The target is thioredoxin 1 from a Clostridiaceae bacterium.

Target sequence: MLELNKDNFEAEVVQSEKPVFVDFWGDKCEICKELMPGVHGLEEKYADKIKFASLNIGAARRLAISQRVLGLPTMIIYKGGEKVATITPDKISSLDDVENFIKGFCDTL

Starting nanobody, numbered sequentially rather than by an antibody scheme: QVQLVESGGGLVQAGGSLRLSCAASGFTIGNLSTAWYRQAPGKEREWVAAISFLGDSTKYADSVKGRFTISRDNAKNTVYLQMNSLKPEDTAVYYCYVKSSTDYWGQGTQVTVSA

In silico complex, binder last:
């Protein structure tokens, strides 16, 4: 899975030809880390439709704030450089919630 | 079900102290930024303090800076507001607040500071 930072976010997310799923996470977020193996599995399943990336907010706090990330995990889908869908921590209790979010977007393509 | 429940309010004399608690259920409070607001009778709800979801940044309104401390206990899924050197103008209903997909407010706890 592609790792984002302040230096590559523009090129990899904003300028991407494909839609981009971004997993915002942090070192102290236990559910973020518990979900991570499953998110890698979803990347394999949906790679033909959507690009997967992650951003560790500990090294990119201003970037995460600029994207309105106020808690973890937060997952955002970008299309054409615009945020088109967001799922927030209060809606993420399992990998099924993450897959439903991704599949729900991908079904609209 | 997402809920925030405040407690620890009461009547206290000026110069006294209280510790407010905001217990969360339905989400992990340590993964979300949490704020305290207060509302005095006949006034607008005003921001008091906030703690970041990383737990390494706190911010305070000028009127409470140096007297109030916000903190978090992740094991108890609870955010605290330690209020010291209380003044009559601190009299208000205090609310815990979390913004996520929607605004989550507690029902509030009354703090009354007598002269």
């Amino acid at each position: 899975m592609l790792e984002l930072n302040k230096d590559n976010f523009e090129a990899e997310v904003v300028q991407s030809e494909k839609p981009v799923f971004v997993d915002f996470w942090g070192d102290k977020c236990e559910i973020c880390k518990e979900l991570m193996p499953g998110v890698h599995g979803l990347e394999e399943k949906y790679a033909d439709k959507i690009k997967f990336a992650s951003l560790n907010i500990g090294a990119a706090r201003r970037l995460a704030i600029s994207q309105r990330v106020l808690g973890l995990p937060t997952m955002i889908i970008y299309k054409g450089g615009e945020k088109v869908a967001t799922i927030t921590p209060d809606k993420i209790s399992s990998l099924d919630d993450v897959e439903n979010f991704i599949k729900g977007f991908c079904d609209t393509l | 079900q997402v809920q925030l429940v405040e407690s620890g309010g009461g009547l206290v004399q000026a110069g006294g102290s209280l510790r407010l608690s905001c217990a969360a259920s339905g989400f992990t409070i340590g993964n979300l930024s949490t704020a305290w607001y207060r509302q005095a009778p006949g006034k607008e709800r005003e921001w008091v303090a906030a703690i970041s979801f990383l737990g390494d940044s706190t911010k305070y309104a000028d009127s409470v800076k140096g007297r109030f401390t916000i903190s978090r206990d992740n094991a108890k899924n609870t955010v605290y507001l330690q209020m010291n050197s209380l003044k009559p103008e601190d009299t208000a209903v205090y609310y815990c607040y979390v913004k996520s997909s929607t605004d989550y407010w507690g029902q509030g706890t009354q703090v009354t500071v007598s002269a």

Every structure and binding effect described here was computed; nothing was measured.

## Trial 1: S100M

S100 sits in CDR3. In the starting design it hydrogen-bonded to T88 and D90 of the target and rested against D90. This replacement exchanged a small polar side chain for a long, flexible, nonpolar one.

Predicted affinity increased by a large margin, so M100 was carried into the baseline. The hydrogen bonds from position 100 were gone, and M100 lay against P89 and D90 instead. Nearby, the backbone of S101 picked up a hydrogen bond to D90. A likely reason is that methionine covers the nonpolar surface of P89, which serine is too small and too polar to do well.

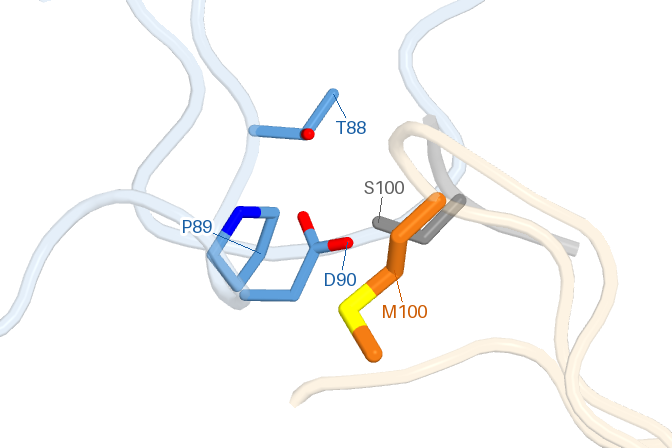
Close-up of S100M with target residues T88, P89 and D90; the old side chain is gray, the new one orange and the target's residues blue. These views use one predicted model apiece and draw its polar contacts as dashes; the text counts only contacts that most of the models share.

## Trial 2: L54I

L54, in CDR2, touched I57 and I65 on the target. Isoleucine keeps the same size and greasiness but branches closer to the backbone.

The replacement is predicted to be neutral, and the baseline kept L54. I54 met I57 and R61 rather than I57 and I65, while L32 in CDR1 lost its contact with P89. The two side chains are so alike in size and polarity that a near tie is unsurprising.

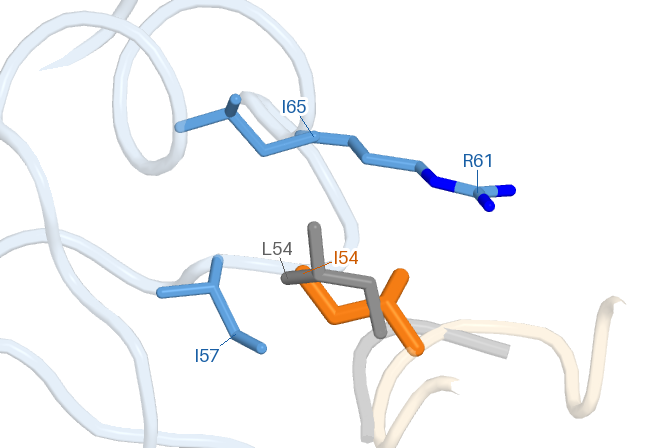
Close-up of L54I with target residues I57, R61 and I65.

## Trial 3: N31L + L54I

The same CDR2 replacement returned, now paired with one in CDR1. N31 sat against C29 and L72 of the target, and its backbone was hydrogen-bonded to the backbone of L72. L54 again touched I57 and I65.

This pair is predicted to boost binding, and both replacements joined the baseline. L31 kept the backbone pairing with L72 and the contact with C29, though its packing against L72 was lost. I54 settled against I57 and R61. Since L54I alone had made no real difference, the gain seems to depend on N31L, by itself or in combination. Leucine may simply suit the surface beside C29 better than a polar amide, but the contact list does not show a clear cause.

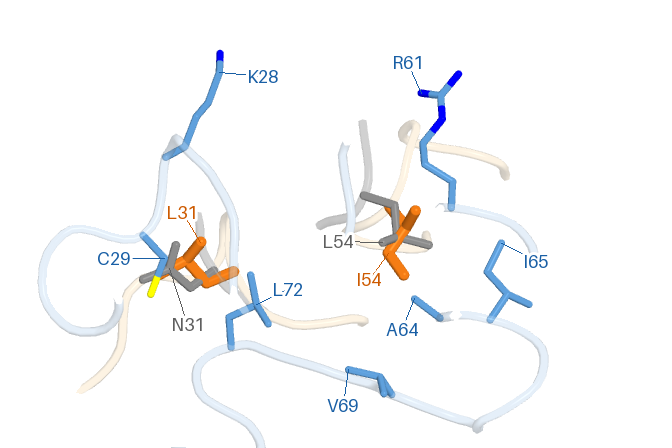
Close-up of N31L and L54I with target residues K28, C29, R61, A64, I65, V69 and L72.

## Trial 4: F27R + L31V

Both positions belong to CDR1. F27 lay against P89 of the target; L31 touched C29 and paired with L72 through its backbone. The first replacement swapped an aromatic ring for a positive charge, and the second shortened a nonpolar chain.

Predicted affinity decreased, and the baseline stayed as it was. V31 preserved both of the contacts made by L31, whereas R27 left P89 and only grazed the target's I31. New contacts from V2 to D90, and from T28 to I31 and the backbone of I92, did not make up for it. Losing the aromatic contact with P89 is a plausible cause, but the two replacements were not separated.

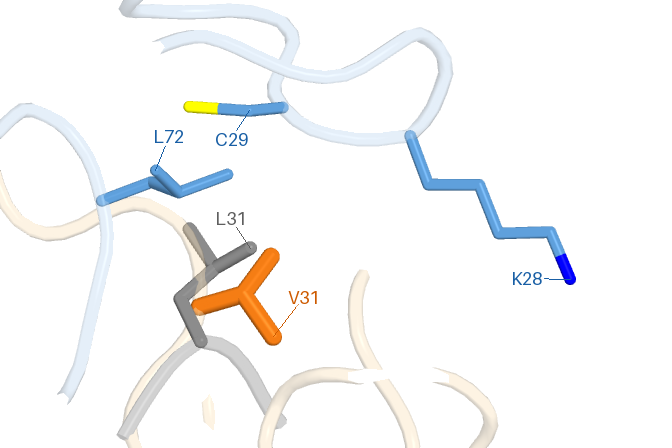
Close-up of L31V with target residues K28, C29 and L72.

## Trial 5: F53W

F53 in CDR2 touched a whole nonpolar patch of the target: I57, V69, L70, G71 and L72. Tryptophan is also aromatic, but bulkier, and it carries a polar N–H.

The replacement is predicted to be strongly deleterious, so F53 stayed. W53 touched the same five residues and even added a side-chain hydrogen bond to the backbone of V69, yet the nanobody as a whole shifted on the target. The larger ring system may not have fitted without that movement.

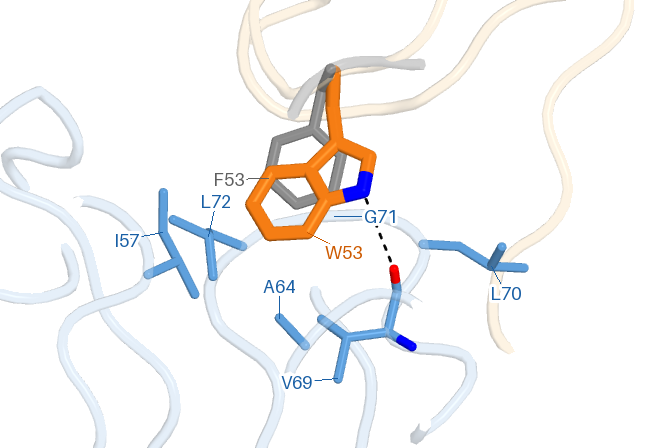
Close-up of F53W with target residues I57, A64, V69, L70, G71 and L72.

## Trial 6: S33P

S33, in CDR1, paired with L70 of the target through backbone hydrogen bonding and also rested against it.

Predicted affinity fell sharply, and the baseline was unchanged. P33 did little more than brush L70, and the backbone pairing disappeared. F53 also lost V69, while L31 gained L72 and L32 gained G71. Proline lacks the backbone N–H that other residues have, which makes it a poor choice where the backbone itself does the binding.

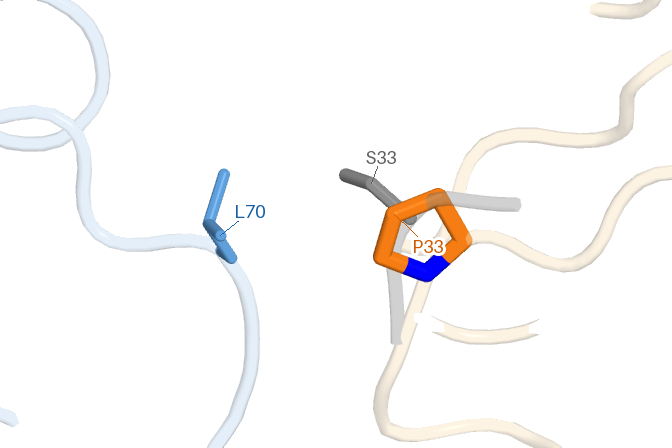
Close-up of S33P with target residue L70.

## Trial 7: L31Y + S101Q

L31 touched C29 and paired with the backbone of L72. S101, in CDR3, used its backbone to hydrogen-bond to T88 and D90, used its side chain to hydrogen-bond to D90, and sat against K91. Both replacements were larger and able to hydrogen-bond.

Together they are predicted to diminish binding severely, and neither was kept. Y31 actually gained contacts: side-chain hydrogen bonds to the backbones of K28 and E30, and packing against K28, C29 and L72. Q101 reached the backbone of T86 and kept T88, but lost D90 and K91. The lost D90 contacts may be the cost, though the trial cannot assign blame to either replacement.

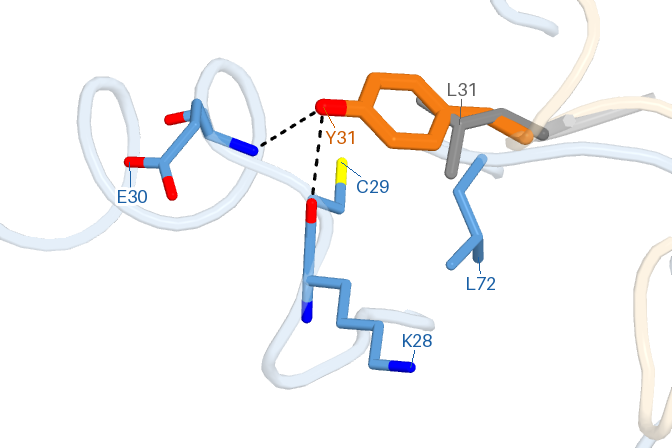
Close-up of L31Y with target residues K28, C29, E30 and L72.

## Trial 8: M100P

M100 in CDR3 rested against P89 and D90 of the target. Proline is shorter and far more rigid.

The replacement is predicted to be highly deleterious, and M100 remained. The model could not place this variant reliably, so there are no contacts to interpret. Proline's rigidity may disturb the loop, but that is only a guess.

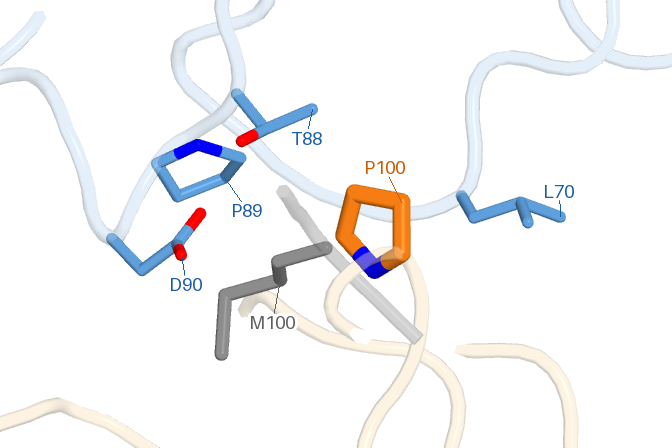
Close-up of M100P with target residues L70, T88, P89 and D90.

## Trial 9: F53Y + I54E

These CDR2 neighbors both faced the target's nonpolar patch, F53 across I57 and V69 to L72, and I54 against I57 and R61. One replacement added a hydroxyl to the ring; the other put a negative charge in place of a greasy chain.

The pair is predicted to weaken binding, so the baseline held. Y53 kept all five contacts and added a side-chain hydrogen bond to the backbone of V69. E54 moved against G26, K28 and I57, and met R61 only through a backbone hydrogen bond, with no salt bridge. A charged group beside I57 is a reasonable suspect, although F53Y was never tested alone.

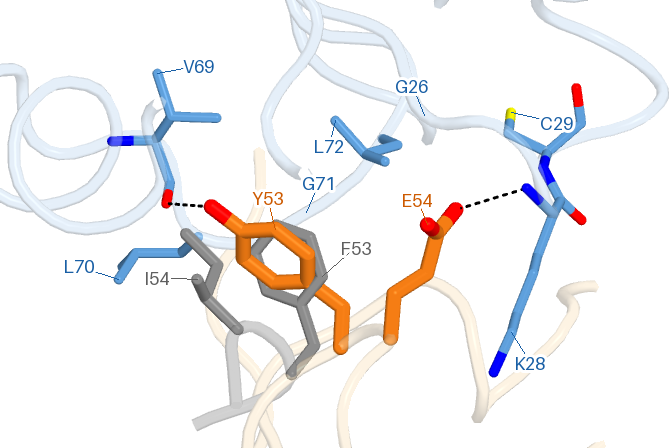
Close-up of F53Y and I54E with target residues G26, K28, C29, V69, L70, G71 and L72.

## Trial 10: L32Y + S101H

L32 in CDR1 made only glancing contact with L70, G71 and P89 of the target. S101 held T88 and D90 by backbone hydrogen bonds, D90 by its side chain as well, and touched K91.

Predicted affinity went down, and both original residues were retained. Y32 made fuller contact with L70, G71 and P89, and S33 and T102 each gained a hydrogen bond, to the backbone of L70 and to D90 respectively. H101 kept the backbone bonds and K91 but lost the side-chain bond to D90. That loss could explain the drop, though L32Y may have contributed.

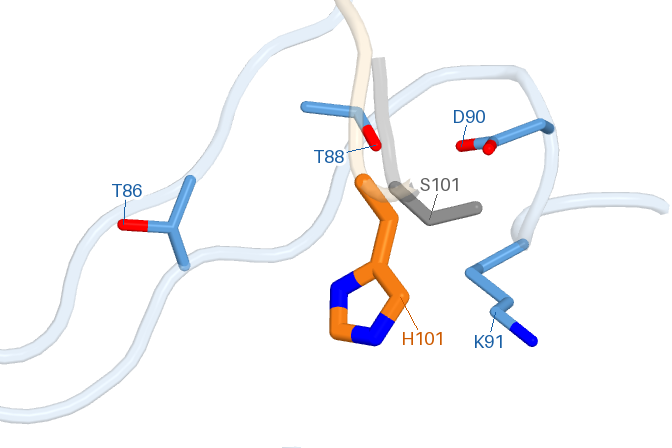
Close-up of S101H with target residues T86, T88, D90 and K91.

## Trial 11: L31N + M100S

This trial put the starting residues back at two positions. L31 touched C29 and paired with L72; M100 lay against P89 and D90.

The double replacement is predicted to be strongly deleterious, leaving the baseline intact. N31 regained packing against L72 and kept everything else. S100 hydrogen-bonded to D90 but no longer reached P89. Loss of nonpolar cover over P89 fits the result, though this trial does not separate the two positions.

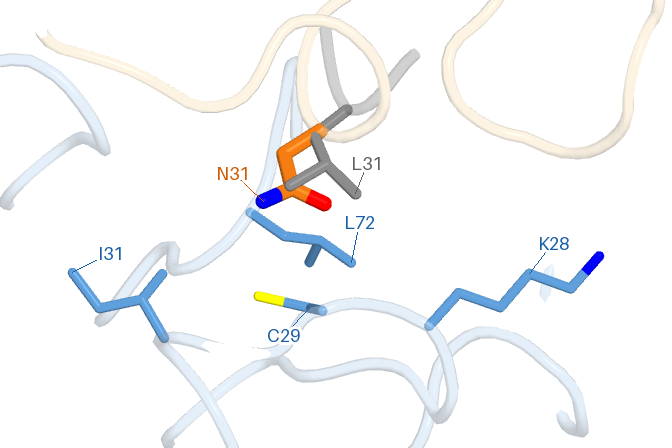
Close-up of L31N with target residues K28, C29, I31 and L72.

## Trial 12: K99F + Y104H

Both residues are in CDR3. K99 scarcely met L70 of the target, while Y104 hydrogen-bonded to D90 and rested against it.

Binding is predicted to suffer a large loss, and neither replacement was adopted. F99 made firmer contact with L70, but H104 was left with only a slight touch on D90 and no hydrogen bond. The weakened hold on D90 is the likelier explanation, with the caveat that the two were changed together.

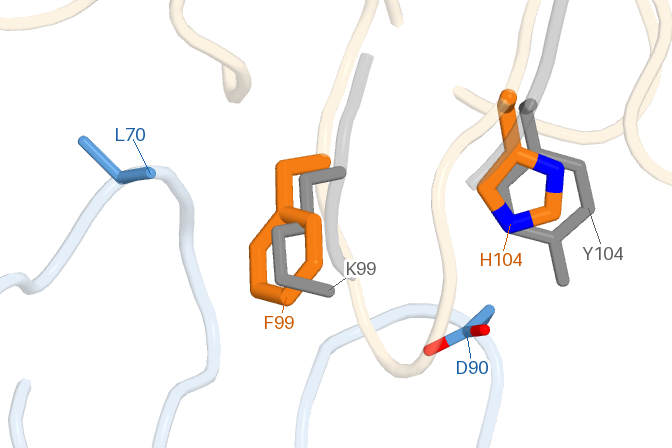
Close-up of Y104H and K99F with target residues L70 and D90.

## Trial 13: M100S

Here the CDR3 reversal was made alone. M100 touched P89 and D90.

Predicted affinity again dropped steeply, and M100 stayed. S100 hydrogen-bonded to D90 but lost P89, while L31 gained L72. This mirrors Trial 1 on a different background, and suggests that contact with P89 is worth more here than a polar bond to D90. It also shows that M100S alone is enough for a large loss, so the share of L31N in Trial 11 remains unknown.

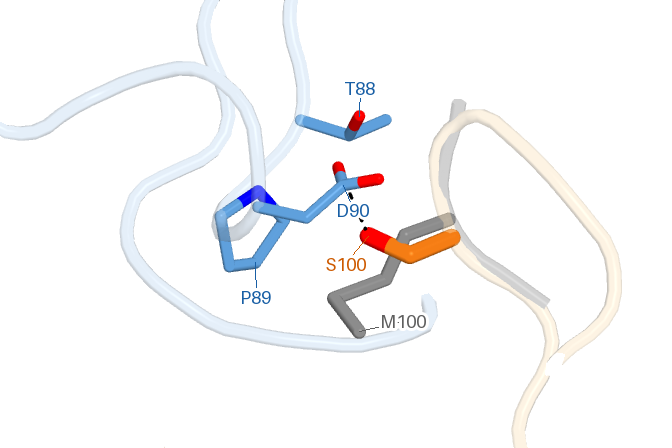
Close-up of M100S with target residues T88, P89 and D90.

## Trial 14: L32V + K99E

L32 grazed L70, G71 and P89 of the target, and K99 grazed L70. One replacement trimmed a nonpolar side chain; the other reversed a charge.

The pair is predicted to be beneficial, and both replacements entered the baseline. V32 made the same light contacts as before. E99 formed a salt bridge with R68 and sat more fully against L70. Swapping a positive charge for a negative one near an arginine is the natural explanation, but L32V was not tested separately.

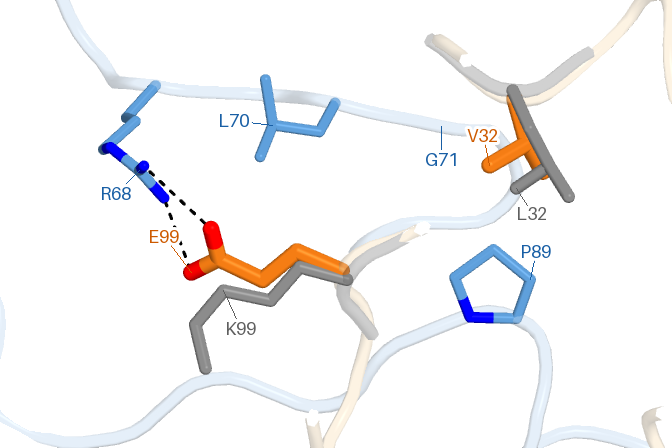
Close-up of L32V and K99E with target residues R68, L70, G71 and P89.

## Trial 15: L31F + I54R

L31 touched C29 and paired with L72; I54 rested against I57 and R61 of the target.

The combination is predicted to be severely deleterious, and the baseline did not move. No dependable placement emerged, so the new contacts are unknown. Bringing arginine's positive charge near R61 is one possible problem, but the contacts cannot confirm it.

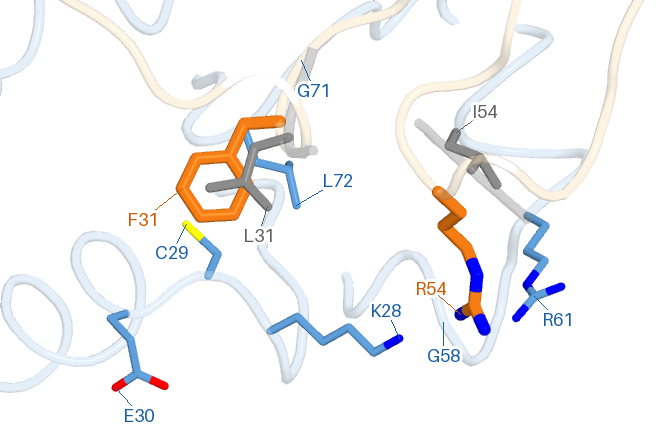
Close-up of I54R and L31F, with the variant laid onto the earlier design's pose, and target residues K28, C29, E30, G58, R61, G71 and L72.

## Trial 16: L31F + F53I

L31 had the same contacts as before, and F53 covered I57, V69, L70, G71 and L72. The pair moved an aromatic ring into CDR1 and took one out of CDR2.

Predicted affinity declined, so both replacements were dropped. F31 kept its earlier contacts and added K28, and I53 still touched all five of its partners. S33 packed against L70, and D56 formed a salt bridge with R61. The contacts therefore do not explain the loss; isoleucine may fill the patch less completely than a phenyl ring.

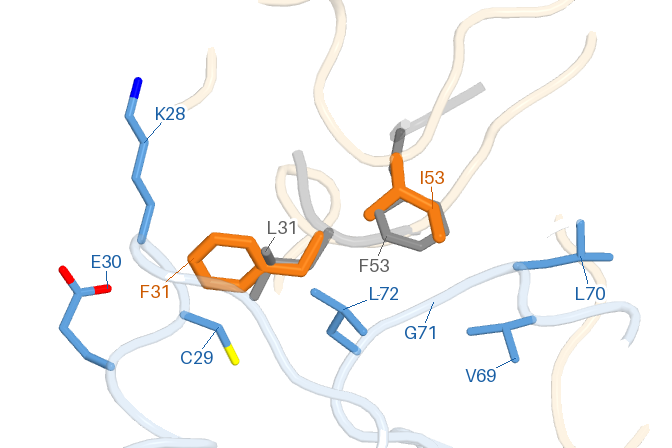
Close-up of F53I and L31F with target residues K28, C29, E30, V69, L70, G71 and L72.

## Trial 17: I54F + E99D

I54 sat against I57 and R61. E99 held R68 in a salt bridge and rested on L70.

This pair is predicted to reduce binding, and the baseline was kept. F54 touched the same two residues as I54. D99 kept L70 but lost the salt bridge, even as D56 formed one with R61, V32 met P89, and the side chain of S33 bonded to the backbone of L70. Aspartate is one carbon shorter than glutamate and may not reach R68, though I54F could also have played a part.

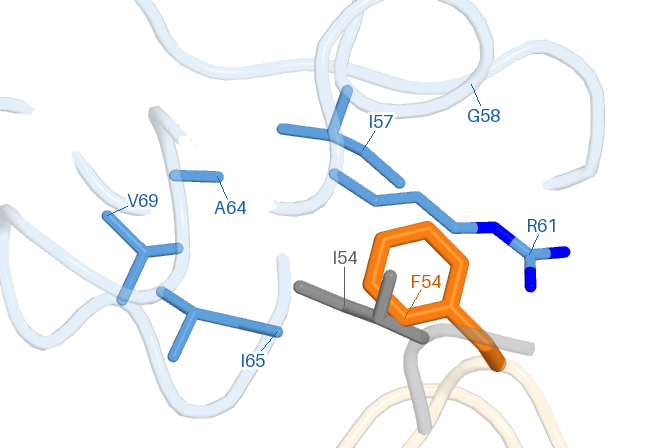
Close-up of I54F with target residues I57, G58, R61, A64, I65 and V69.

## The best design

The best design was the one from Trial 14, which carries N31L, L32V, L54I, K99E and S100M. Its predicted affinity is far higher than that of the starting nanobody.

Final sequence: QVQLVESGGGLVQAGGSLRLSCAASGFTIGLVSTAWYRQAPGKEREWVAAISFIGDSTKYADSVKGRFTISRDNAKNTVYLQMNSLKPEDTAVYYCYVEMSTDYWGQGTQVTVSA

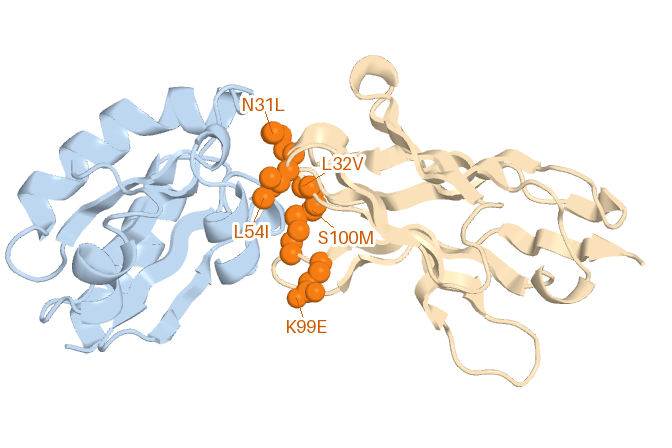
The whole final complex, with the target in pale blue, the binder in pale orange, and the side chains that differ from the start as orange spheres.

## What this target wants from a binder

The predictions favor a nonpolar center with polar contacts at its edge. At position 100, a flexible nonpolar side chain over P89 has the clearest support: methionine beat serine in both directions, and proline failed. Position 53 favors phenylalanine against I57 and V69 to L72. Tryptophan alone was much worse, while tyrosine and isoleucine appeared only in losing pairs.

Position 54 accepts leucine or isoleucine about equally near I57; glutamate, arginine and phenylalanine all came in losing pairs, so the case against each is weaker. Leucine is the best-supported choice at position 31, but it was never isolated. Position 33 needs a residue that can pair with the backbone of L70, which rules against proline.

Around the edge, glutamate at 99 suits R68, with the doubt that it arrived alongside L32V. Serine at 101 and tyrosine at 104 are worth keeping for their hold on D90, and phenylalanine at 27 for P89, though each was replaced only in company. The main things to avoid are proline in the contact loops, loss of nonpolar cover over P89, and extra bulk at position 53. Added contacts are not a reliable guide by themselves: several variants gained some and were still predicted to bind less well.